# Side-chain replacements in a nanobody against YjcQ

A phenylalanine in a loop of the bacterial protein YjcQ lies at the centre of this site, flanked by aliphatic and acidic residues. The binder is a 118-residue nanobody. All structures and effects of replacements described here are computed, not measured.

Target sequence: MAKDDYQVVLYRLLVYLYACKKRKIIFDERAFQEAVKKNVDNDQYFYDVLEMAQEEGFIKGAKFQRAWGHDKIPLFDNDDLEITSAGIIYLEENSTMKKIGETLKEAVDTISKLAAIALIG

Starting nanobody: QVQLVQSGGGLVQAGGSLRLSCAASVRDYKIFLMGWYRQAPGKQRELVADITLQGFTIYADSGKGRFTISRDNAKNTVYLQMNRLKPEDTAVYYCHAPYDLDTGETAWGQGTQVTVSS

Predicted starting complex, target first:
Amino acid sequence: MAKDDYQVVLYRLLVYLYACKKRKIIFDERAFQEAVKKNVDNDQYFYDVLEMAQEEGFIKGAKFQRAWGHDKIPLFDNDDLEITSAGIIYLEENSTMKKIGETLKEAVDTISKLAAIALIG
Amino acid sequence: QVQLVQSGGGLVQAGGSLRLSCAASVRDYKIFLMGWYRQAPGKQRELVADITLQGFTIYADSGKGRFTISRDNAKNTVYLQMNRLKPEDTAVYYCHAPYDLDTGETAWGQGTQVTVSS
């Protein structure tokens, strides 16, 4: 499974937002990009992942505005981007999410460490 | 209401660099998207780059790899670093911010001329 596969990026997204939902961390722009956009070199692909996750109902709170031409960019308040109950169930019960979670255990610890630093300030 | 005040620009030789700045005067508005457009004589205004509150960016193909947009949220200021400038980059550059996504209200800066001589 490649590091930039949709399911891997989705896993990181859902774990980060779930930590925010549980009030274990506060959303921080830099920490979000470092944790979730990790290994994703193409910005438009990353925005597509966010859009697909929202279209599937796993997250909510963003608008996807087209810039001139065909490109889209996610617009959201940090406080409004949230994992949904469907996203939590998918993260916890989907077999692919569980497999990714076992493989990326160190990455989840990294997200927790970055979040702890942001909370302390 | 939002006012965008631009600075920077001017005349530069091909291969040179310029940095544009745009400060937004805001109270009680969170500006989710700021960006740069340009308009050459006889052409339509076109996107150069956009940046979100989180630092997500879009670049038009014409400046990709040469232009860098950045943002200082504490100052509500957006910057455009333009490197390796070409004569075809000659245009009036406009700062843009859609500051009310519900009503569609936007603000434009006053425009600044960038002229690139060969």

Numbering is sequential along each chain and follows no antibody scheme. The central phenylalanine, target F76, initially meets binder F32 in CDR1 and binder Q54 and F56 in CDR2.

## 1. Positions 32 and 53

With F to Y at position 32 and L to F at position 53, predicted binding is reduced relative to the start. Binder Y32 still lies against target F76 and D77, and F53 rests on target E29 and N78, where leucine only grazes the surface. Binder K30, however, loses its packing against target D77, which may outweigh that gain.

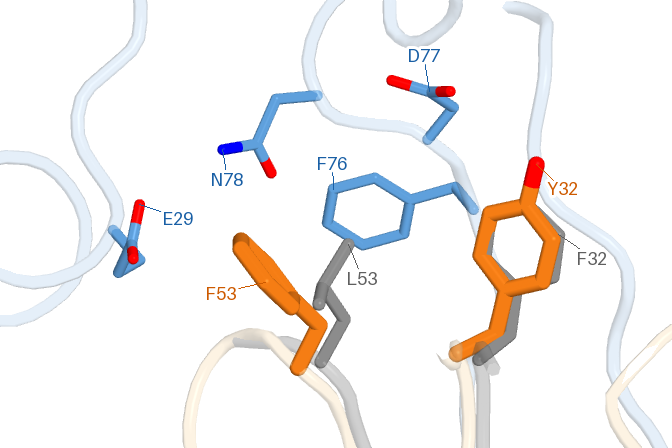
F to Y at position 32 and L to F at position 53, with old side chains gray, new ones orange, and target E29, F76, D77 and N78 blue. Throughout, dashed lines are the polar contacts of just the one model drawn; the discussion ignores those that don't recur across predictions.

## 2. Positions 32 and 33

Replacing F to W at position 32 and L to I at position 33 greatly reduces predicted binding. The original CDR1 pair covers target L75, F76 and D77, whereas the new design has no reliable placement. Added bulk or altered branching could be responsible.

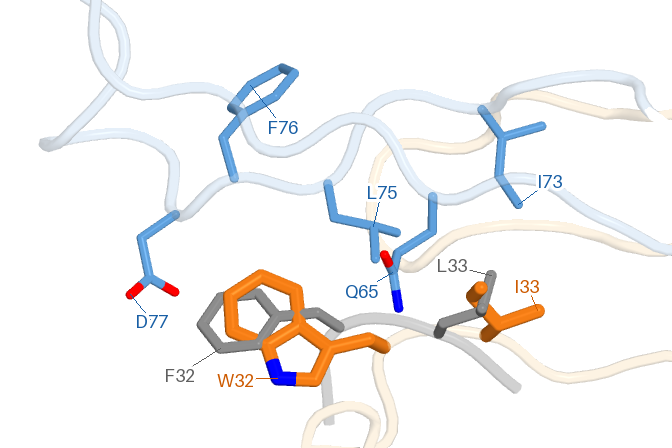
F to W at position 32 and L to I at position 33, beside target L75, F76 and D77.

## 3. Positions 56, 57 and 101

This design combines F to Y at position 56, T to P at position 57 and L to A at position 101. Predicted binding falls sharply, and the complex becomes uncertain. In the running best, binder F56 fills a pocket that includes target F32, F46, Y47, P74 and F76, where a hydroxyl may fit poorly. Proline could disturb the backbone hydrogen bond to target Y47, and alanine shortens the side chain that reaches target L75.

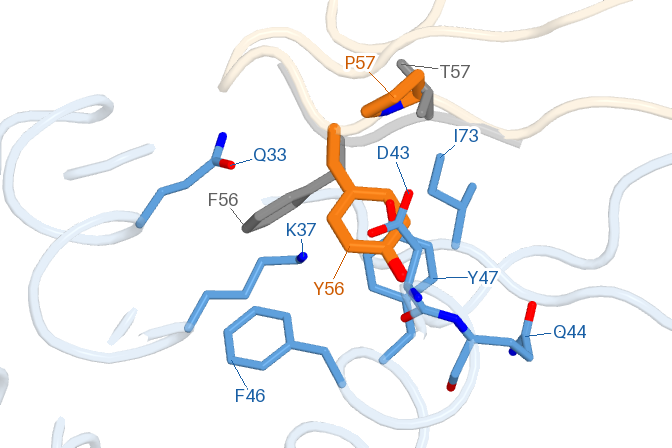
F to Y at position 56 and T to P at position 57, overlaid on the earlier pose near target D43, F46 and Y47.

## 4. Positions 53, 54 and 56

L to V at position 53, Q to A at position 54 and F to M at position 56 together reduce predicted binding greatly, leaving no dependable pose. Binder Q54 ordinarily hydrogen bonds to target N78 and the backbone of target F76. Alanine lacks its amide, a plausible cost, although the other replacements may contribute.

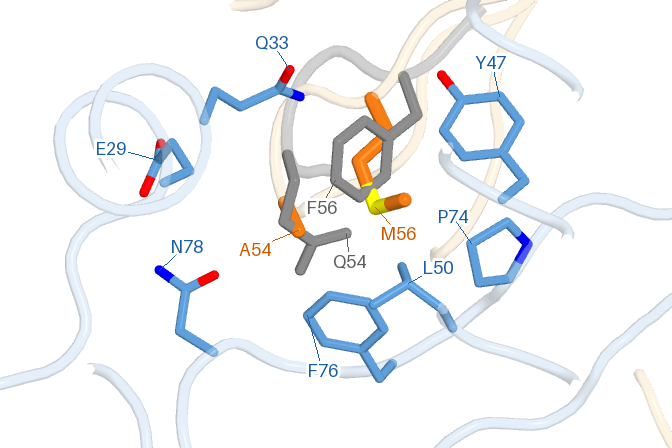
F to M at position 56 and Q to A at position 54, with target E29, Y47, F76 and N78.

## 5. Positions 29, 32 and 58

After Y to F at position 29, F to Y at position 32 and I to Y at position 58, predicted binding is much reduced and the docking is unclear. Binder Y29 has no lasting target contact to lose, but I58 fits against target A67, D71 and I73. A ring may crowd that spot, and binder Y32 also appears in the weaker design 1.

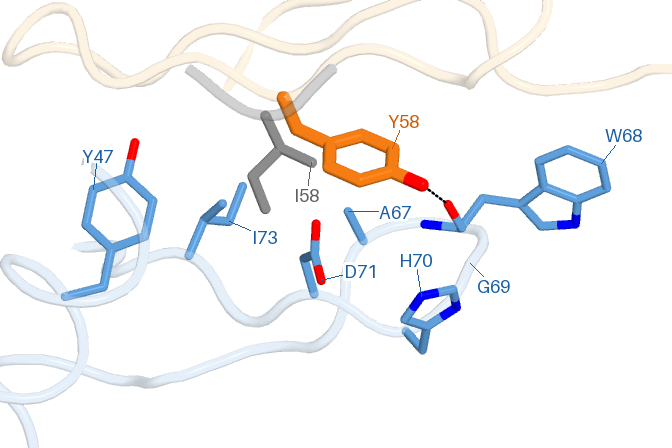
I to Y at position 58, near target A67, W68, D71 and I73.

## 6. Positions 54 and 58

Pairing Q to E at position 54 with I to Y at position 58 strongly reduces predicted binding. No trustworthy arrangement emerges. Glutamate removes a hydrogen-bond donor and would bring negative charge beside target E29, though the recurring tyrosine is also suspect.

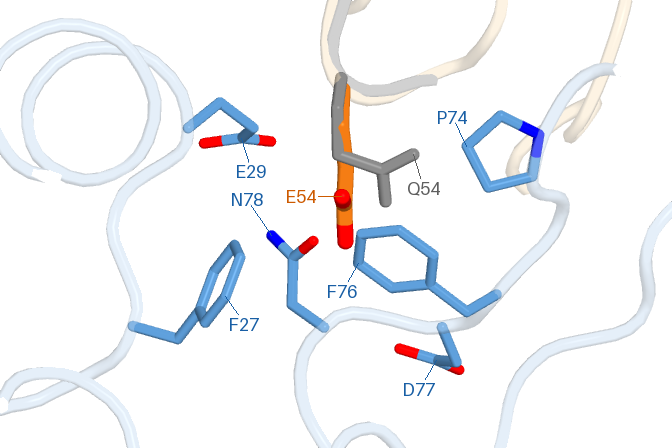
Q to E at position 54, overlaid on the earlier pose beside target E29, F76 and N78.

## 7. Positions 55, 56 and 57

The replacements are G to N at position 55, F to R at position 56 and T to W at position 57. Predicted binding drops steeply, with no settled pose. Arginine would put a charge in the hydrophobic pocket, while its enlarged neighbours may crowd target Q33 and Y47.

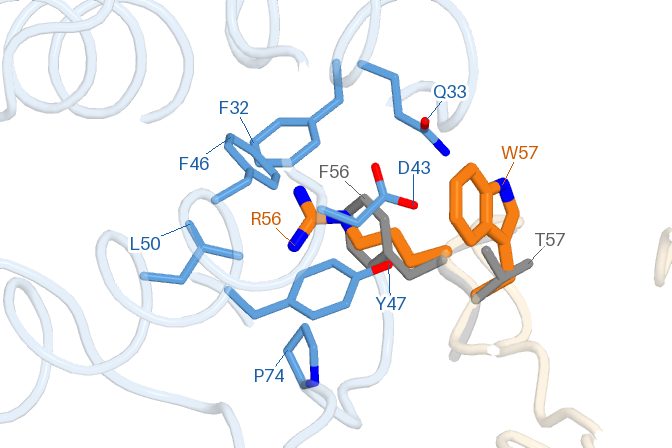
F to R at position 56 and T to W at position 57, overlaid on the earlier pose with target F32, D43, F46 and Y47.

## 8. Positions 29 and 98

With Y to F at position 29 and P to L at position 98, predicted binding is improved, and both replacements enter the running best. Binder position 29 still makes no steady contact, while L98 in CDR3 now brushes target Q65 and L75. Binder L101 gains packing against target F76, and D102 loses its salt bridge to target K63. Removing proline may let CDR3 settle differently, but neither replacement is tested alone.

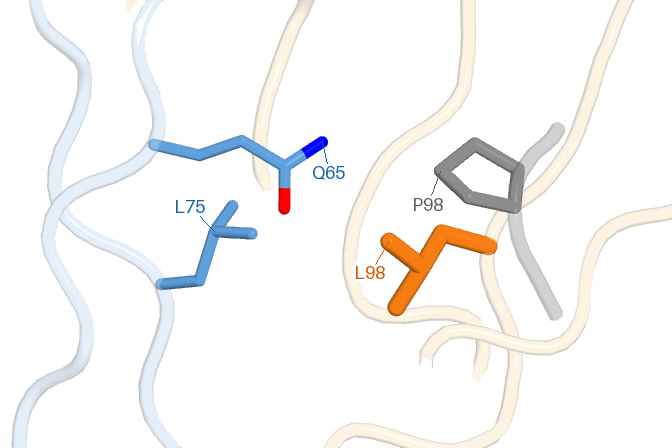
P to L at position 98, beside target Q65 and L75.

## 9. Positions 32 and 52

F to W at position 32 and T to S at position 52 leave predicted binding essentially unchanged, and neither is kept. Binder W32 still meets target F76 and D77, while S52 retains target I73 but loses L75. Binder I58 and L101 also shed some packing. Tolerance of tryptophan here suggests that isoleucine at position 33 is the greater problem in design 2.

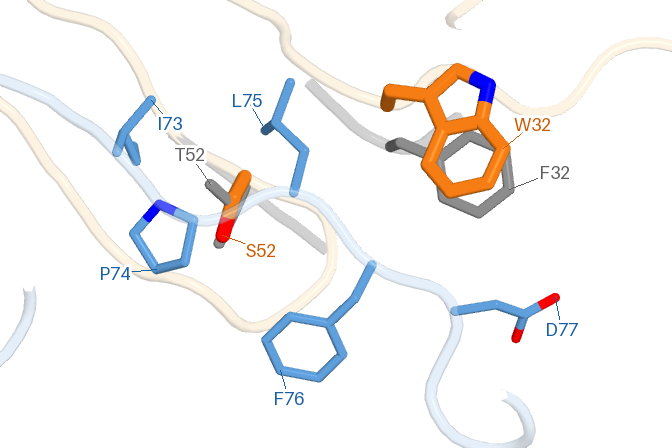
F to W at position 32 and T to S at position 52, with target I73, L75, F76 and D77.

## 10. Positions 58, 99 and 104

This design combines I to L at position 58, Y to F at position 99 and G to F at position 104. Predicted binding improves, making it the running best. Binder L58 keeps target I73 but gives up A67, D71 and K72, and binder F56 loses target I73. In CDR3, F99 has no persistent contact, F104 skims target K63 and L75, and D102 regains its salt bridge. The gain may come from CDR3, but these mixed contacts do not settle the cause.

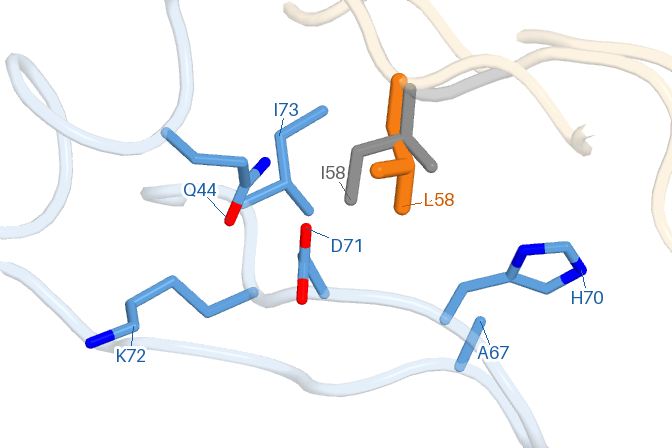
I to L at position 58, near target A67, D71, K72 and I73.

## 11. Positions 54 and 102

Q to L at position 54 and D to S at position 102 reduce predicted binding far below the new running best. The pose is unresolved. Leucine cannot make glutamine's side-chain hydrogen bonds, and serine cannot form the salt bridge with target K63, so either loss may matter.

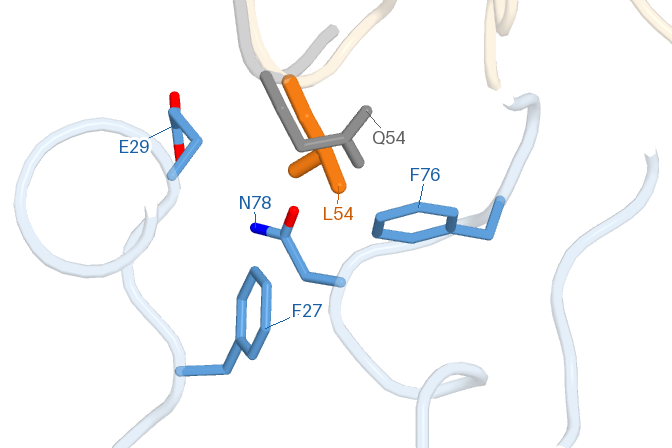
Q to L at position 54, among target F27, E29, F76 and N78.

## 12. Positions 33, 56 and 104

With L to F at position 33, F to V at position 56 and F to L at position 104, predicted binding is greatly reduced and placement is unreliable. Valine probably underfills the aromatic pocket, while the other replacements alter side chains beside target L75.

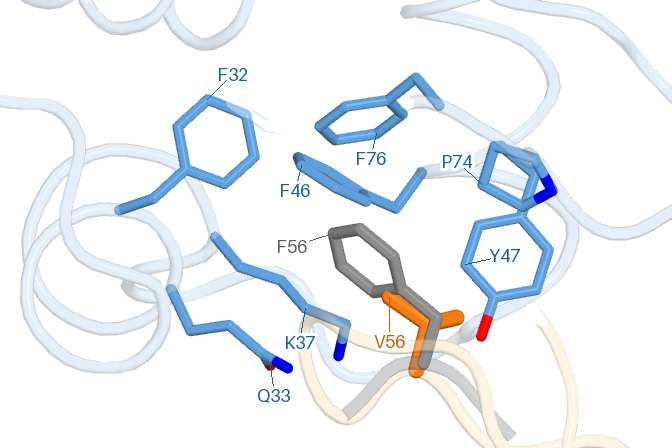
F to V at position 56, overlaid on the earlier pose among target F32, F46, Y47 and F76.

## 13. Positions 56 and 102

After F to L at position 56 and D to H at position 102, predicted binding is about the same, so the running best stands. Binder L56 keeps target Q33, Y47 and P74 but no longer reaches F32, F46 or F76. Binder H102 only grazes target K63. Neither the ring nor the salt bridge appears indispensable, which points to position 54 as the likelier cause in design 11.

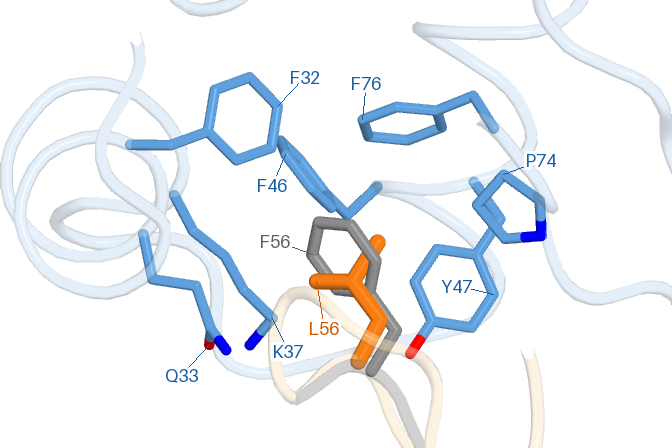
F to L at position 56, with target Q33, F46, Y47, P74 and F76.

## 14. Positions 54 and 102

Q to H at position 54 with D to Q at position 102 brings a large reduction in predicted binding and no credible pose. Because the salt bridge seems dispensable, histidine is the stronger suspect. Although polar, it may not reproduce glutamine's hydrogen-bond geometry at target F76 and N78.

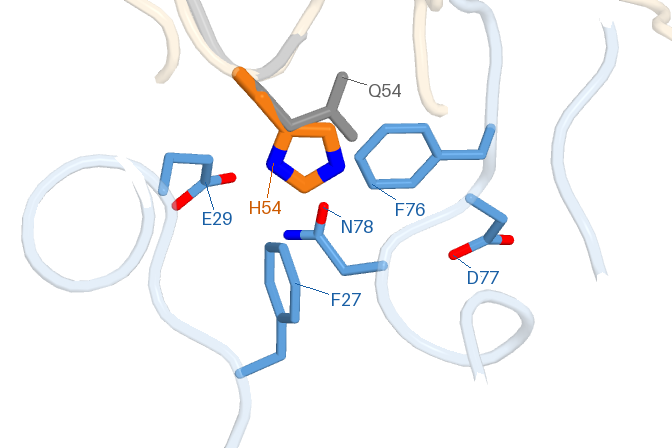
Q to H at position 54, overlaid on the earlier pose near target F27, E29, F76 and N78.

## 15. Positions 50, 53 and 56

The replacements are D to A at position 50, L to R at position 53 and F to I at position 56. Predicted binding is sharply reduced, and the interface is undefined. Binder D50 and L53 touch the target only lightly in the running best. Isoleucine, branched close to the backbone, may suit the pocket less than leucine, though the charge changes could also matter.

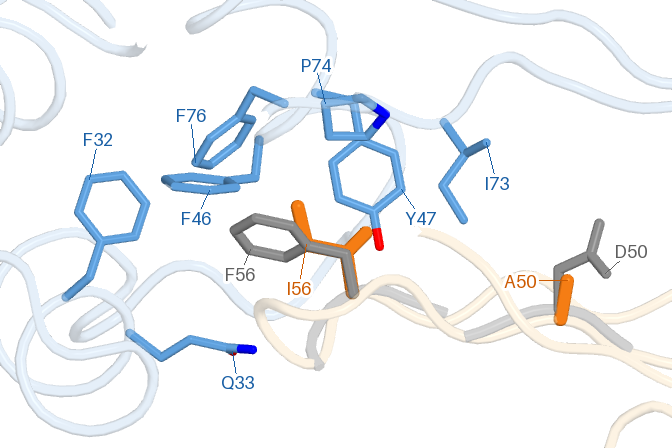
F to I at position 56 and D to A at position 50, overlaid on the earlier pose with target F46, Y47, I73 and F76.

## 16. Positions 33 and 56

L to I at position 33 and F to V at position 56 greatly reduce predicted binding, and no clear docking remains. Each appears in an earlier, much weaker design. Branching near the backbone may spoil packing against target L75, in the pocket, or both.

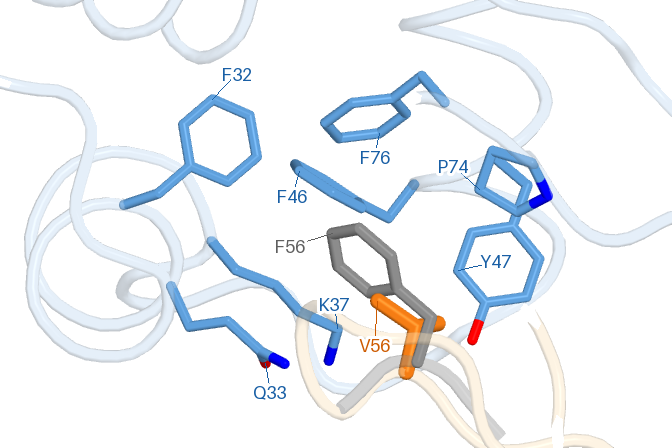
F to V at position 56, overlaid on the earlier pose beside target Q33, F46, Y47 and P74.

## The best design and what the target favors

Design 10 is the best overall, with predicted binding greatly improved over the start. It carries F29, L58, L98, F99 and F104.

Final nanobody: QVQLVQSGGGLVQAGGSLRLSCAASVRDFKIFLMGWYRQAPGKQRELVADITLQGFTLYADSGKGRFTISRDNAKNTVYLQMNRLKPEDTAVYYCHALFDLDTFETAWGQGTQVTVSS

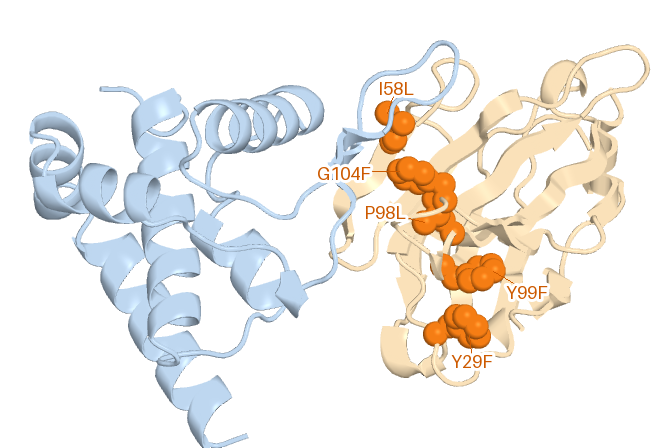
The final complex, with the target pale blue, the binder pale orange and side chains that differ from the start as orange spheres.

The predictions favor an interface anchored by CDR2. Binder Q54 supplies hydrogen bonds to target N78 and the F76 backbone, while phenylalanine at position 56 fills the aromatic pocket, with leucine apparently tolerated. Binder T57 hydrogen bonds to target D43 and Y47, and T52 and L58 cover target I73.

In CDR1, the favored arrangement places binder L33 on target L75, an aromatic residue at position 32 on target F76 and D77, and K30 against the acidic target D77 and D79. In CDR3, binder L101 covers target L75 and F76, while the salt bridge from D102 seems optional. Both improved designs add hydrophobic side chains to CDR3 at the interface edge.

The predictions disfavor designs that replace binder Q54, put tyrosine at position 58, exchange L33 for isoleucine or phenylalanine, or put valine, isoleucine, methionine, tyrosine or arginine at position 56. These replacements always come with others, so their individual costs remain inferences.